# Mutating a minibinder against a DUF488 domain-containing protein

The target is a DUF488 domain-containing protein from Bacillota.

Target sequence: MEVFTLSAFETSAEAFFTTLRRRHADLVLDVRLRNTNQLCGFTKKKDLEFLVPALTGAAYRHDLQLAPSPGLLDAYRHKDIPWETYRTRYRAEMEEAGAVEHFHKEYGRFHCVCILGTATAKRRSHSEVLAELV

Starting binder sequence: MSKAVEMLKNFNPSDADEILKEVKNMNDEEFKRLIIVLAVLYGDEDILRKMSKEKREVILAALEIAKDTPVDKDIREMYDKIVKLVKKVN

A model of the two together, with the target as the first chain:
């Protein structure tokens, strides 16, 4: 199984879907805690549920078990904690929840998984940490 | 999946009236997705040149129906780019 990350932010639809097609992704695994607001643009859950299979043939899944807890995410977004603290706590949340076992049980049949997160030029995402764990 | 979008992925020009009838029944969210699908699938000059003029005219007609859809700036730019490109090739 190959795993890579994409971000819902600072991307064009052209770049996003071209990358999925070039990499032969067969799953887009959305690990965002919140993915329904208008700031998501074309990466809103309802849009990706349609666009990912329509344009690439990949499956789309949103998995809240692989998302950070609300309190942890908000602390990081509000800059109350730095990246290294966020990374360590997210990893602990995933280990405590059995996230690696869950990931392989639910998604082990896929060959190339795109983990969809929230990275920007200035902010790293838990999707990067999950990709290291699996 | 929208019936119109499935038809537009691979169609004959003879299906134009059926396709455009389906497009006219779409809501704003479906139009947004249609714009993205058409721009991603057909937003390449080489792809557009390989299809018939009649197929390009169907794509333009679908985009014309969707032209006033309220969309974010980046999707509006995608719309403007695909319309301009199809007209250039025609």
């Amino acid at each position: 199984m190959e795993v890579f990350t994409l971000s819902a932010f600072e991307t064009s639809a052209e770049a996003f879907f071209t990358t999925l097609r070039r990499r032969h992704a067969d799953l887009v695994l959305d690990v965002r805690l919140r993915n329904t607001n208008q700031l998501c643009g074309f990466t809103k859950k309802k849009d990706l549920e349609f666009l990912v299979p329509a344009l690439t043939g990949a499956a789309y899944r949103h998995d809240l078990q692989l998302a950070p807890s609300p309190g942890l995410l908000d602390a990081y977004r509000h800059k109350d904690i730095p990246w290294e603290t966020y990374r360590t706590r997210y990893r602990a949340e995933m280990e405590e929840a059995g996230a690696v076992e869950h990931f392989h049980k639910e998604y082990g049949r896929f060959h190339c998984v795109c983990i969809l997160g929230t990275a920007t030029a200035k902010r790293r995402s838990h999707s990067e940490v999950l990709a290291e764990l699996v | 999946m929208s019936k119109a979008v499935e038809m537009l992925k691979n169609f004959n020009p003879s299906d134009a009236d059926e396709i455009l009838k389906e497009v006219k029944n779409m809501n704003d969210e479906e139009f947004k997705r249609l714009i993205i699908v058409l721009a991603v699938l057909y937003g390449d000059e080489d792809i557009l040149r390989k299809m018939s003029k009649e197929k390009r005219e169907v794509i333009l007609a679908a985009l014309e129906i969707a032209k006033d859809t309220p969309v974010d700036k980046d999707i509006r730019e995608m719309y403007d780019k695909i319309v301009k490109l199809v007209k250039k090739v025609n």

All structures here are computed models, and every effect on binding is a prediction that no experiment has checked.

Round 1. E29Q+I36L+L41Q alters binder helix 3, where Glu29 forms a salt bridge with target Lys44, and Ile36 and Leu41 rest against target Leu51 and Leu55, respectively. The variant is predicted to bind far worse than the starting design, which remains the baseline. No reliable bound arrangement emerges. Losing both a charge pair and hydrophobic packing could be responsible, but the mutations cannot be judged separately.

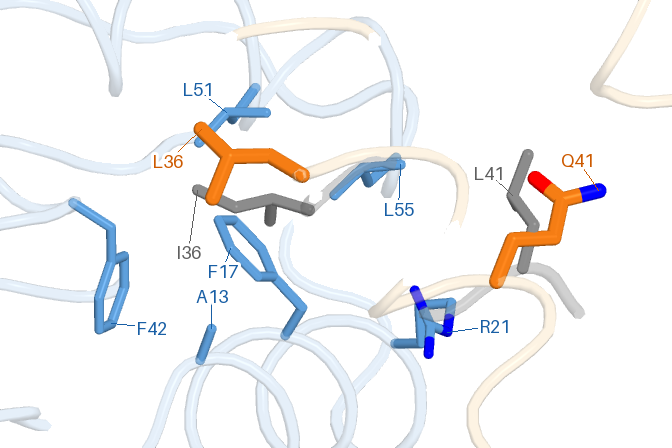
I36L and L41Q near target Phe17, Leu51 and Leu55, with old side chains in gray, new ones in orange and target residues in blue. These views use one predicted model apiece and draw its polar contacts as dashes; the text goes by what most predictions agree on, which may be fewer bonds.

Round 2. V40I enlarges a helix 3 valine that touches target Phe17 and Leu55. The mutation is predicted to be beneficial and enters the baseline. Ile40 keeps both partners, while binder Lys32 gains a hydrogen bond to the backbone of target Gly41. The extra carbon probably fills this hydrophobic patch more fully.

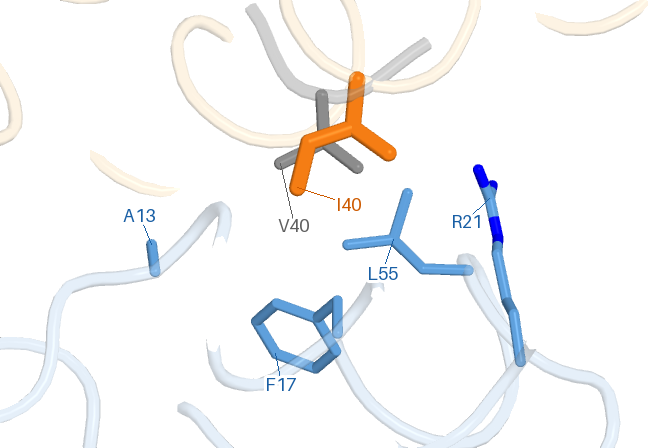
V40I beside target Ala13, Phe17, Arg21 and Leu55.

Round 3. R33L replaces a helix 3 arginine that pairs with target Asp47 and lies against target Phe50 and Leu51. It underperforms in silico, so arginine stays. Leu33 touches all three residues but cannot form the salt bridge, suggesting that this site rewards a positive charge as well as packing.

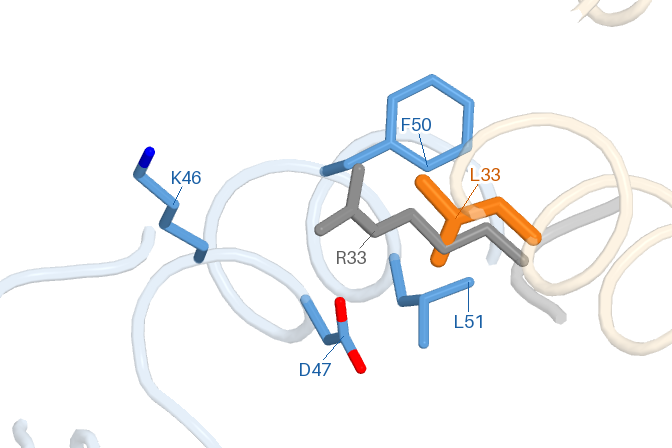
R33L with target Asp47, Phe50 and Leu51.

Round 4. I40E+D74N changes binder Ile40, which contacts target Phe17 and Leu55, and Asp74 in helix 6, which touches target Ser12 and hydrogen-bonds to the backbone of target Ala13. The calculation strongly disfavors the pair, and it is dropped. The model finds no dependable pose. Burying a carboxylate against hydrophobic residues is a likely cost, although D74N may contribute.

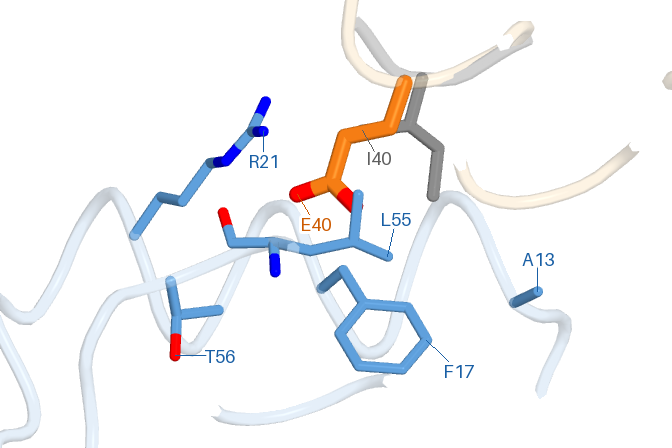
I40E laid onto the earlier design's pose, near target Phe17, Arg21 and Leu55.

Round 5. A39G removes the methyl group of a helix 3 alanine that has no persistent contact with the target. This design is predicted to bind better and becomes the baseline. Gly39 makes no lasting contact either, and glycine usually destabilizes helices, so the gain has no evident explanation.

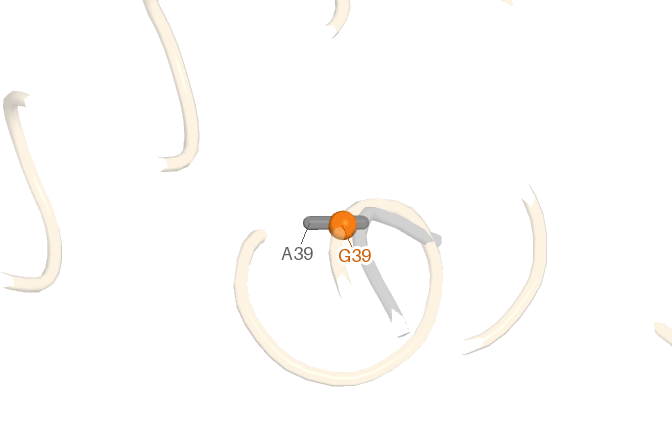
A39G in the binder, with no target residue close enough to draw.

Round 6. E29W+L41R+P70I replaces the glutamate paired with target Lys44, the leucine on target Leu55, and a loop proline that grazes target Cys40. Predicted binding is much worse, and the baseline stands. The binder cannot be placed with confidence. Plausible causes include the missing salt bridge and a new charge beside a hydrophobic surface.

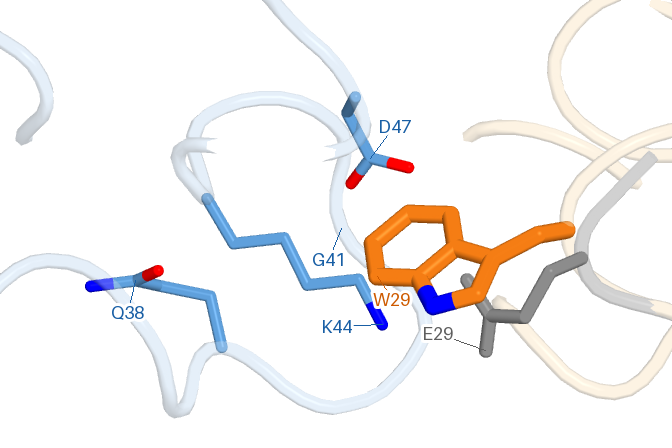
E29W superimposed on the earlier design's pose, near target Gln38, Lys44 and Asp47.

Round 7. N12Q+D28N+E77R alters binder residues in a loop, helix 3 and helix 6, none in sustained contact with the target. The combination outperforms the baseline in silico, and all three are carried forward. The new residues also lack steady contacts. The binder's net charge becomes more positive, which might matter at longer range, but no single mutation can be credited.

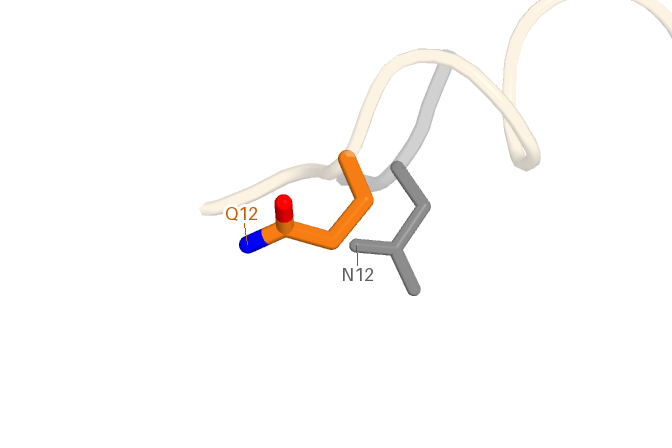
N12Q in a binder loop, with no target residue near enough to show.

Round 8. A62S adds a hydroxyl to a helix 5 alanine with no regular partner on the target. It is predicted to be neutral, and the baseline keeps alanine. Ser62 likewise finds no partner, consistent with a small change outside the interface.

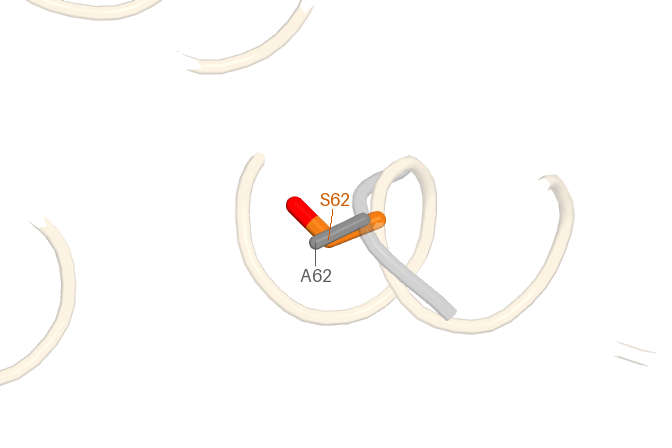
A62S, with no target residue within drawing distance.

Round 9. S2I+I36M+P70M changes binder Ser2, in helix 1 against target Phe50, along with Ile36 on target Leu51 and Pro70 at the edge of target Cys40. The set is predicted to be highly deleterious and is discarded. No trustworthy complex is obtained. Position 36 may prefer the shape of isoleucine, but here, as in round 1, other mutations cloud the comparison.

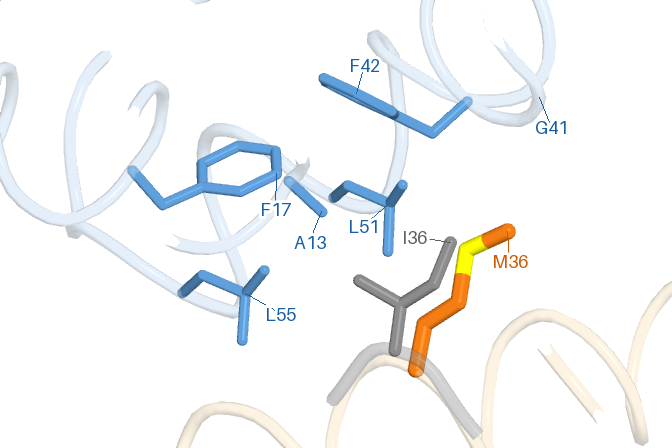
I36M among target Phe17, Phe42, Leu51 and Leu55.

Round 10. K32E reverses a charge in helix 3. Binder Lys32 hydrogen-bonds to the target backbone at Leu39 and Gly41, touches target Cys40 and Gly41, and pairs with target Asp47 despite lying near target Lys44. The variant is predicted to bind far worse and is not kept. Glu32 loses those contacts and faces Asp47 with a like charge. Binder Glu29 loses its salt bridge and Asp72 its backbone hydrogen bond to target Cys40, although binder Lys81 gains a salt bridge with target Glu14. The lysine appears to organize a polar network that an acid cannot support.

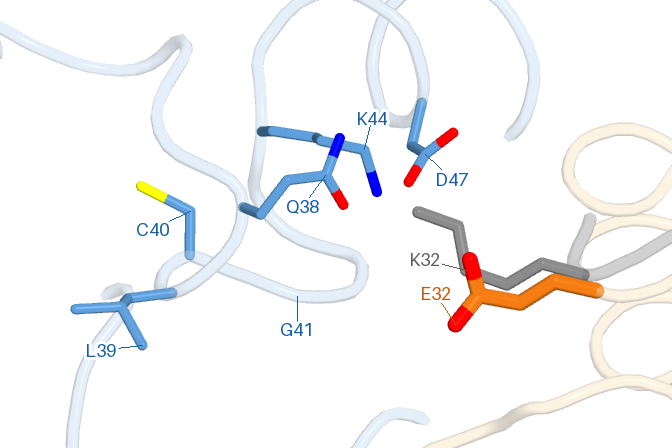
K32E with target Leu39, Cys40, Gly41, Lys44 and Asp47.

Round 11. R33M+I75Y+M78R replaces the arginine on target Asp47, Phe50 and Leu51, plus two helix 6 residues: Ile75, against target Gly41, and Met78, which brushes target Ala13 and Glu14. It underperforms by a wide margin in silico, leaving the baseline unchanged. Its pose is uncertain. Methionine cannot supply the salt bridge, and the larger helix 6 residues may add crowding.

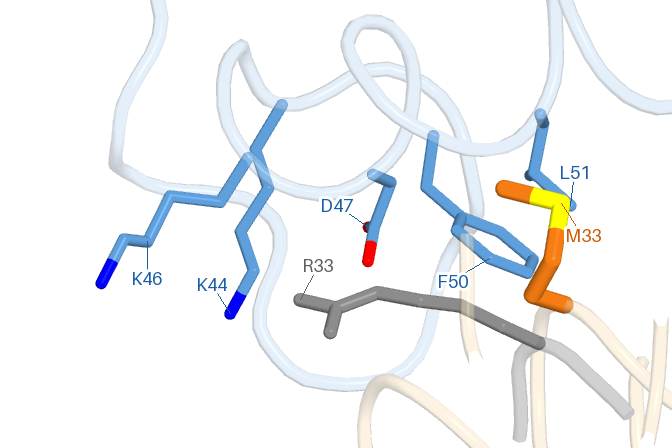
R33M placed on the earlier design's pose, beside target Asp47, Phe50 and Leu51.

Round 12. L41V+D72L+I75R alters binder Leu41 on target Leu55, Ile75 on target Gly41, and loop residue Asp72, which meets target Cys40 through packing and a backbone-to-backbone hydrogen bond. The trio is heavily disfavored by the calculation and set aside. There is no credible pose to inspect. Valine may reach less far, leucine may reshape the loop, or arginine may fit poorly against the target backbone.

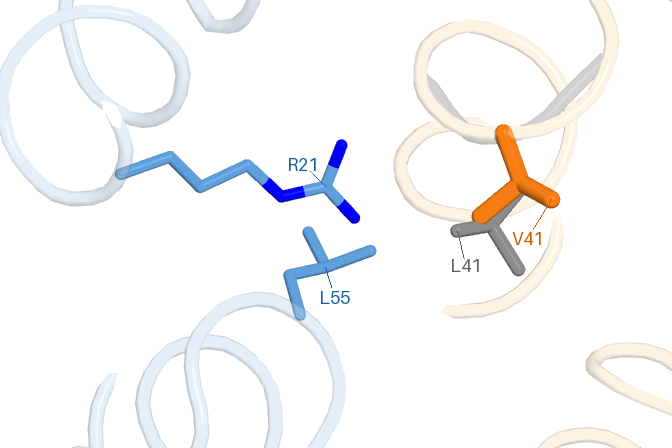
L41V overlaid on the earlier design's pose, near target Arg21 and Leu55.

Round 13. K32N puts a short, neutral amide in place of the lysine linking target Asp47 with the target's Leu39 to Gly41 loop. The mutation is predicted to be deleterious, so lysine remains. Asn32 keeps only the hydrogen bond to Gly41, and binder Asp72 again loses its bond to target Cys40. Together with the larger penalty for K32E, this suggests that losing lysine's charge and reach is costly, and adding repulsion is costlier.

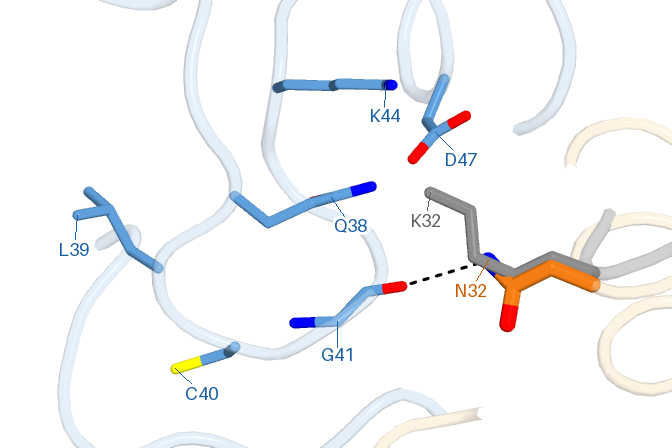
K32N beside target Leu39, Cys40, Gly41 and Asp47.

Round 14. I40F+Y42F changes two helix 3 residues. In the current baseline, Ile40 touches target Glu14 and Leu55, while Tyr42 has no consistent target contact. The pair is favored by the calculation and becomes the baseline. Phe40 spreads across target Glu14, Phe17, Thr18, Arg21 and Leu55, whereas binder Phe42 remains unengaged. The ring's broader packing at position 40 is a plausible reason, though neither mutation is tested alone.

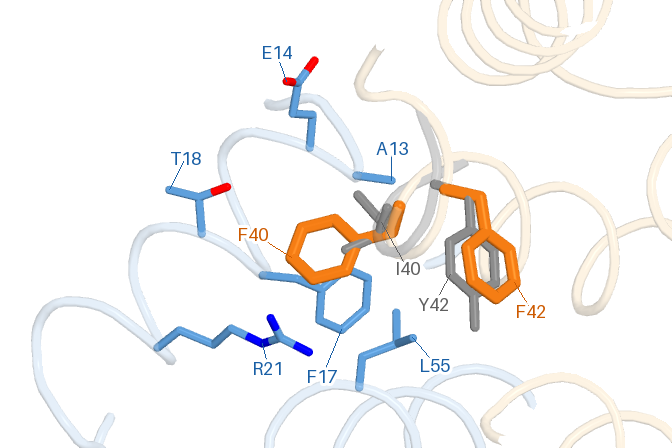
I40F and Y42F with target Glu14, Phe17, Thr18, Arg21 and Leu55.

Round 15. E29R reverses the charge of the binder glutamate that pairs with target Lys44 but also sits near target Asp47. The result is predicted to bind worse, and glutamate is retained. Arg29 only skims Lys44, and binder Ser2 replaces Met1 against target Phe50. The salt bridge seems to be worth more than relief from the nearby acid.

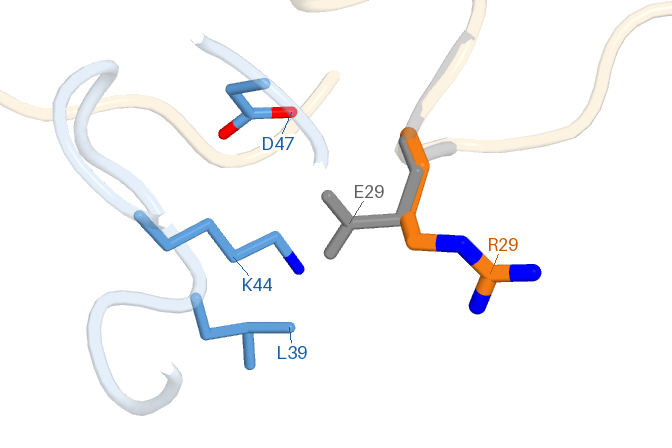
E29R near target Leu39, Lys44 and Asp47.

Round 16. R33N shortens and neutralizes the arginine that pairs with target Asp47, covers target Phe50 and Leu51, and lies near target Lys44. The calculation disfavors it, and the baseline holds. Asn33 still touches both hydrophobic residues, and binder Ser2 gains contact with Phe50, but the salt bridge is gone. As with leucine, the missing charge is the likely cost.

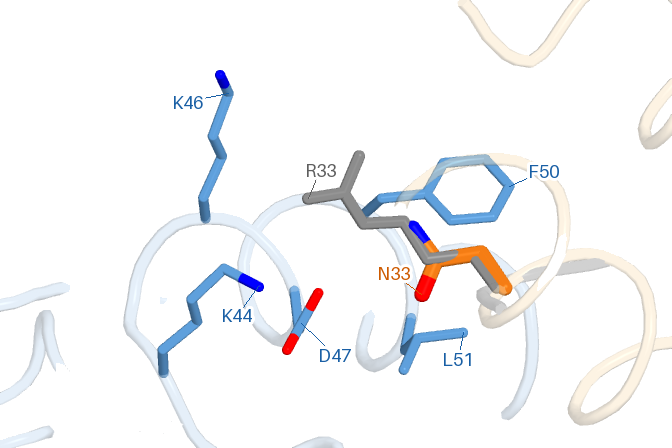
R33N alongside target Lys44, Asp47, Phe50 and Leu51.

Round 17. D74E lengthens the helix 6 aspartate that contacts target Ser12 and hydrogen-bonds to the backbone of target Ala13. It is predicted to be strongly deleterious and is not adopted. Glu74 preserves both interactions, yet binder Lys32, Phe40 and Leu41 lose their contacts with target Leu39, Glu14 and Leu55, respectively. Accommodating one more methylene may shift the binder enough to loosen other parts of the interface.

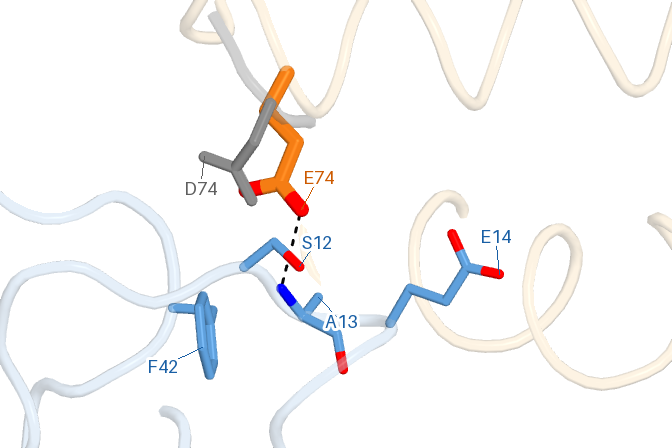
D74E with target Ser12, Ala13, Glu14 and Phe42.

Round 18. M1L exchanges the binder's N-terminal methionine, which leans on target Phe50, for a branched residue. The variant underperforms in silico, so methionine stays. Leu1 still reaches Phe50, but binder Leu41 loses contact with target Leu55. A flexible, unbranched chain may seat more easily here, although the local contacts do not show why.

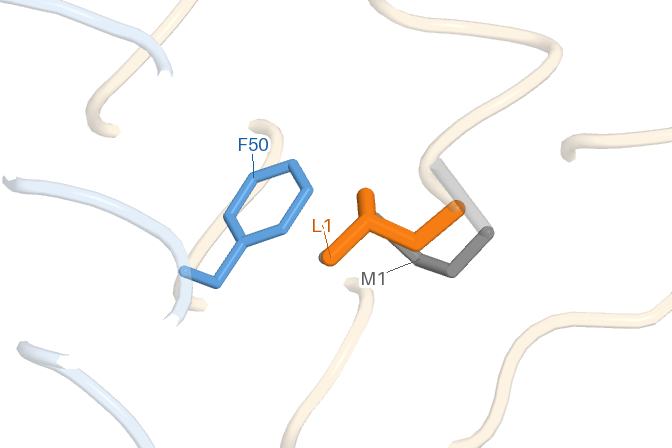
M1L next to target Phe50.

Round 19. M1V+K9L changes the same methionine on target Phe50 and a helix 1 lysine that hydrogen-bonds to the backbone of target Ala54. This design is predicted to bind much worse, and neither mutation is kept. Val1 still touches Phe50, but Leu9 has no stable target contact. Binder Lys32 and Asp72 also lose packing against target Cys40 and Gly41, respectively. The lost hydrogen bond may compound a cost of branching at position 1.

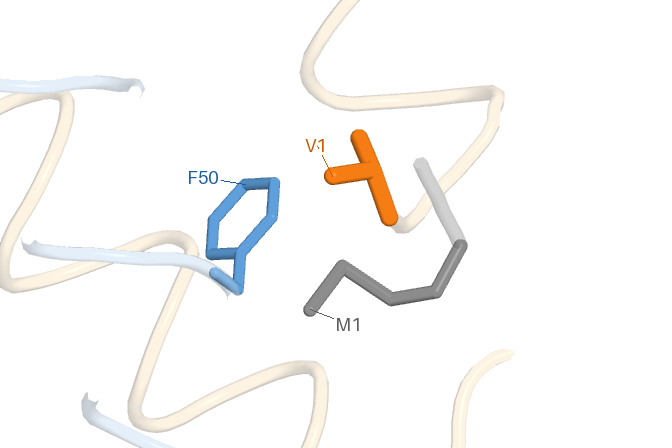
M1V beside target Phe50, with the old binder laid onto the new pose.

The best design overall is the baseline set in round 14. It carries N12Q+D28N+A39G+V40F+Y42F+E77R relative to the starting design and is predicted to bind far better, with a confidently modeled interface.

Final binder sequence: MSKAVEMLKNFQPSDADEILKEVKNMNNEEFKRLIIVLGFLFGDEDILRKMSKEKREVILAALEIAKDTPVDKDIRRMYDKIVKLVKKVN

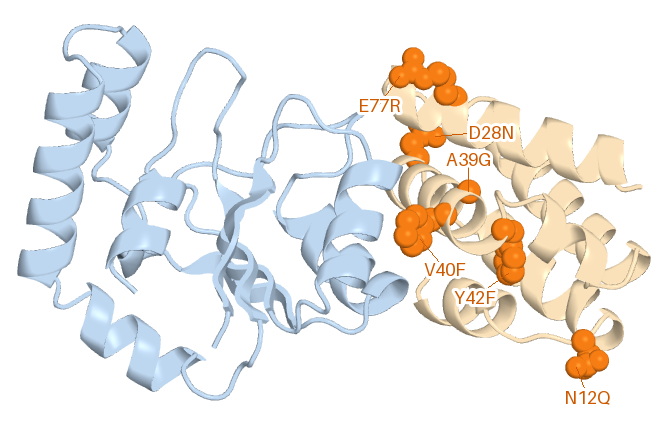
The whole final complex, with the target in pale blue, the binder in pale orange and side chains that differ from the start as orange spheres.

Against this target, the predictions favor a binder whose helix 3 combines hydrophobic packing with well-placed charges. Binder Ile36, Val37 and Leu41 cover target Leu51 and Leu55. Position 40 appears to suit a large hydrophobic side chain near target Phe17: isoleucine improves on valine, and phenylalanine, introduced with Y42F, does better again. Binder positions 32 and 33 favor long, positive side chains that pair with target Asp47, with Lys32 also bonding to the target's loop backbone. Position 29 favors an acid opposite target Lys44.

Around that helix, the preferred model keeps binder Met1 and Val5 on target Phe50, Lys9 bonded to target Ala54, Asp72 and Ile75 against the target's Cys40 and Gly41 loop, and the short Asp74 at target Ser12 and Ala13. Gly39 and the combination of Gln12, Asn28 and Arg77 are also favored in the binder, for reasons the contacts do not reveal.

The calculations argue against removing the positive charge at binder positions 32 or 33, reversing the charge at 29, or lengthening the acid at 74. Polar or charged residues at 40 and 41 also look unfavorable, though that evidence comes only from combined mutations. Even conservative changes such as D74E and M1L can keep their own contacts while weakening predicted binding as a whole.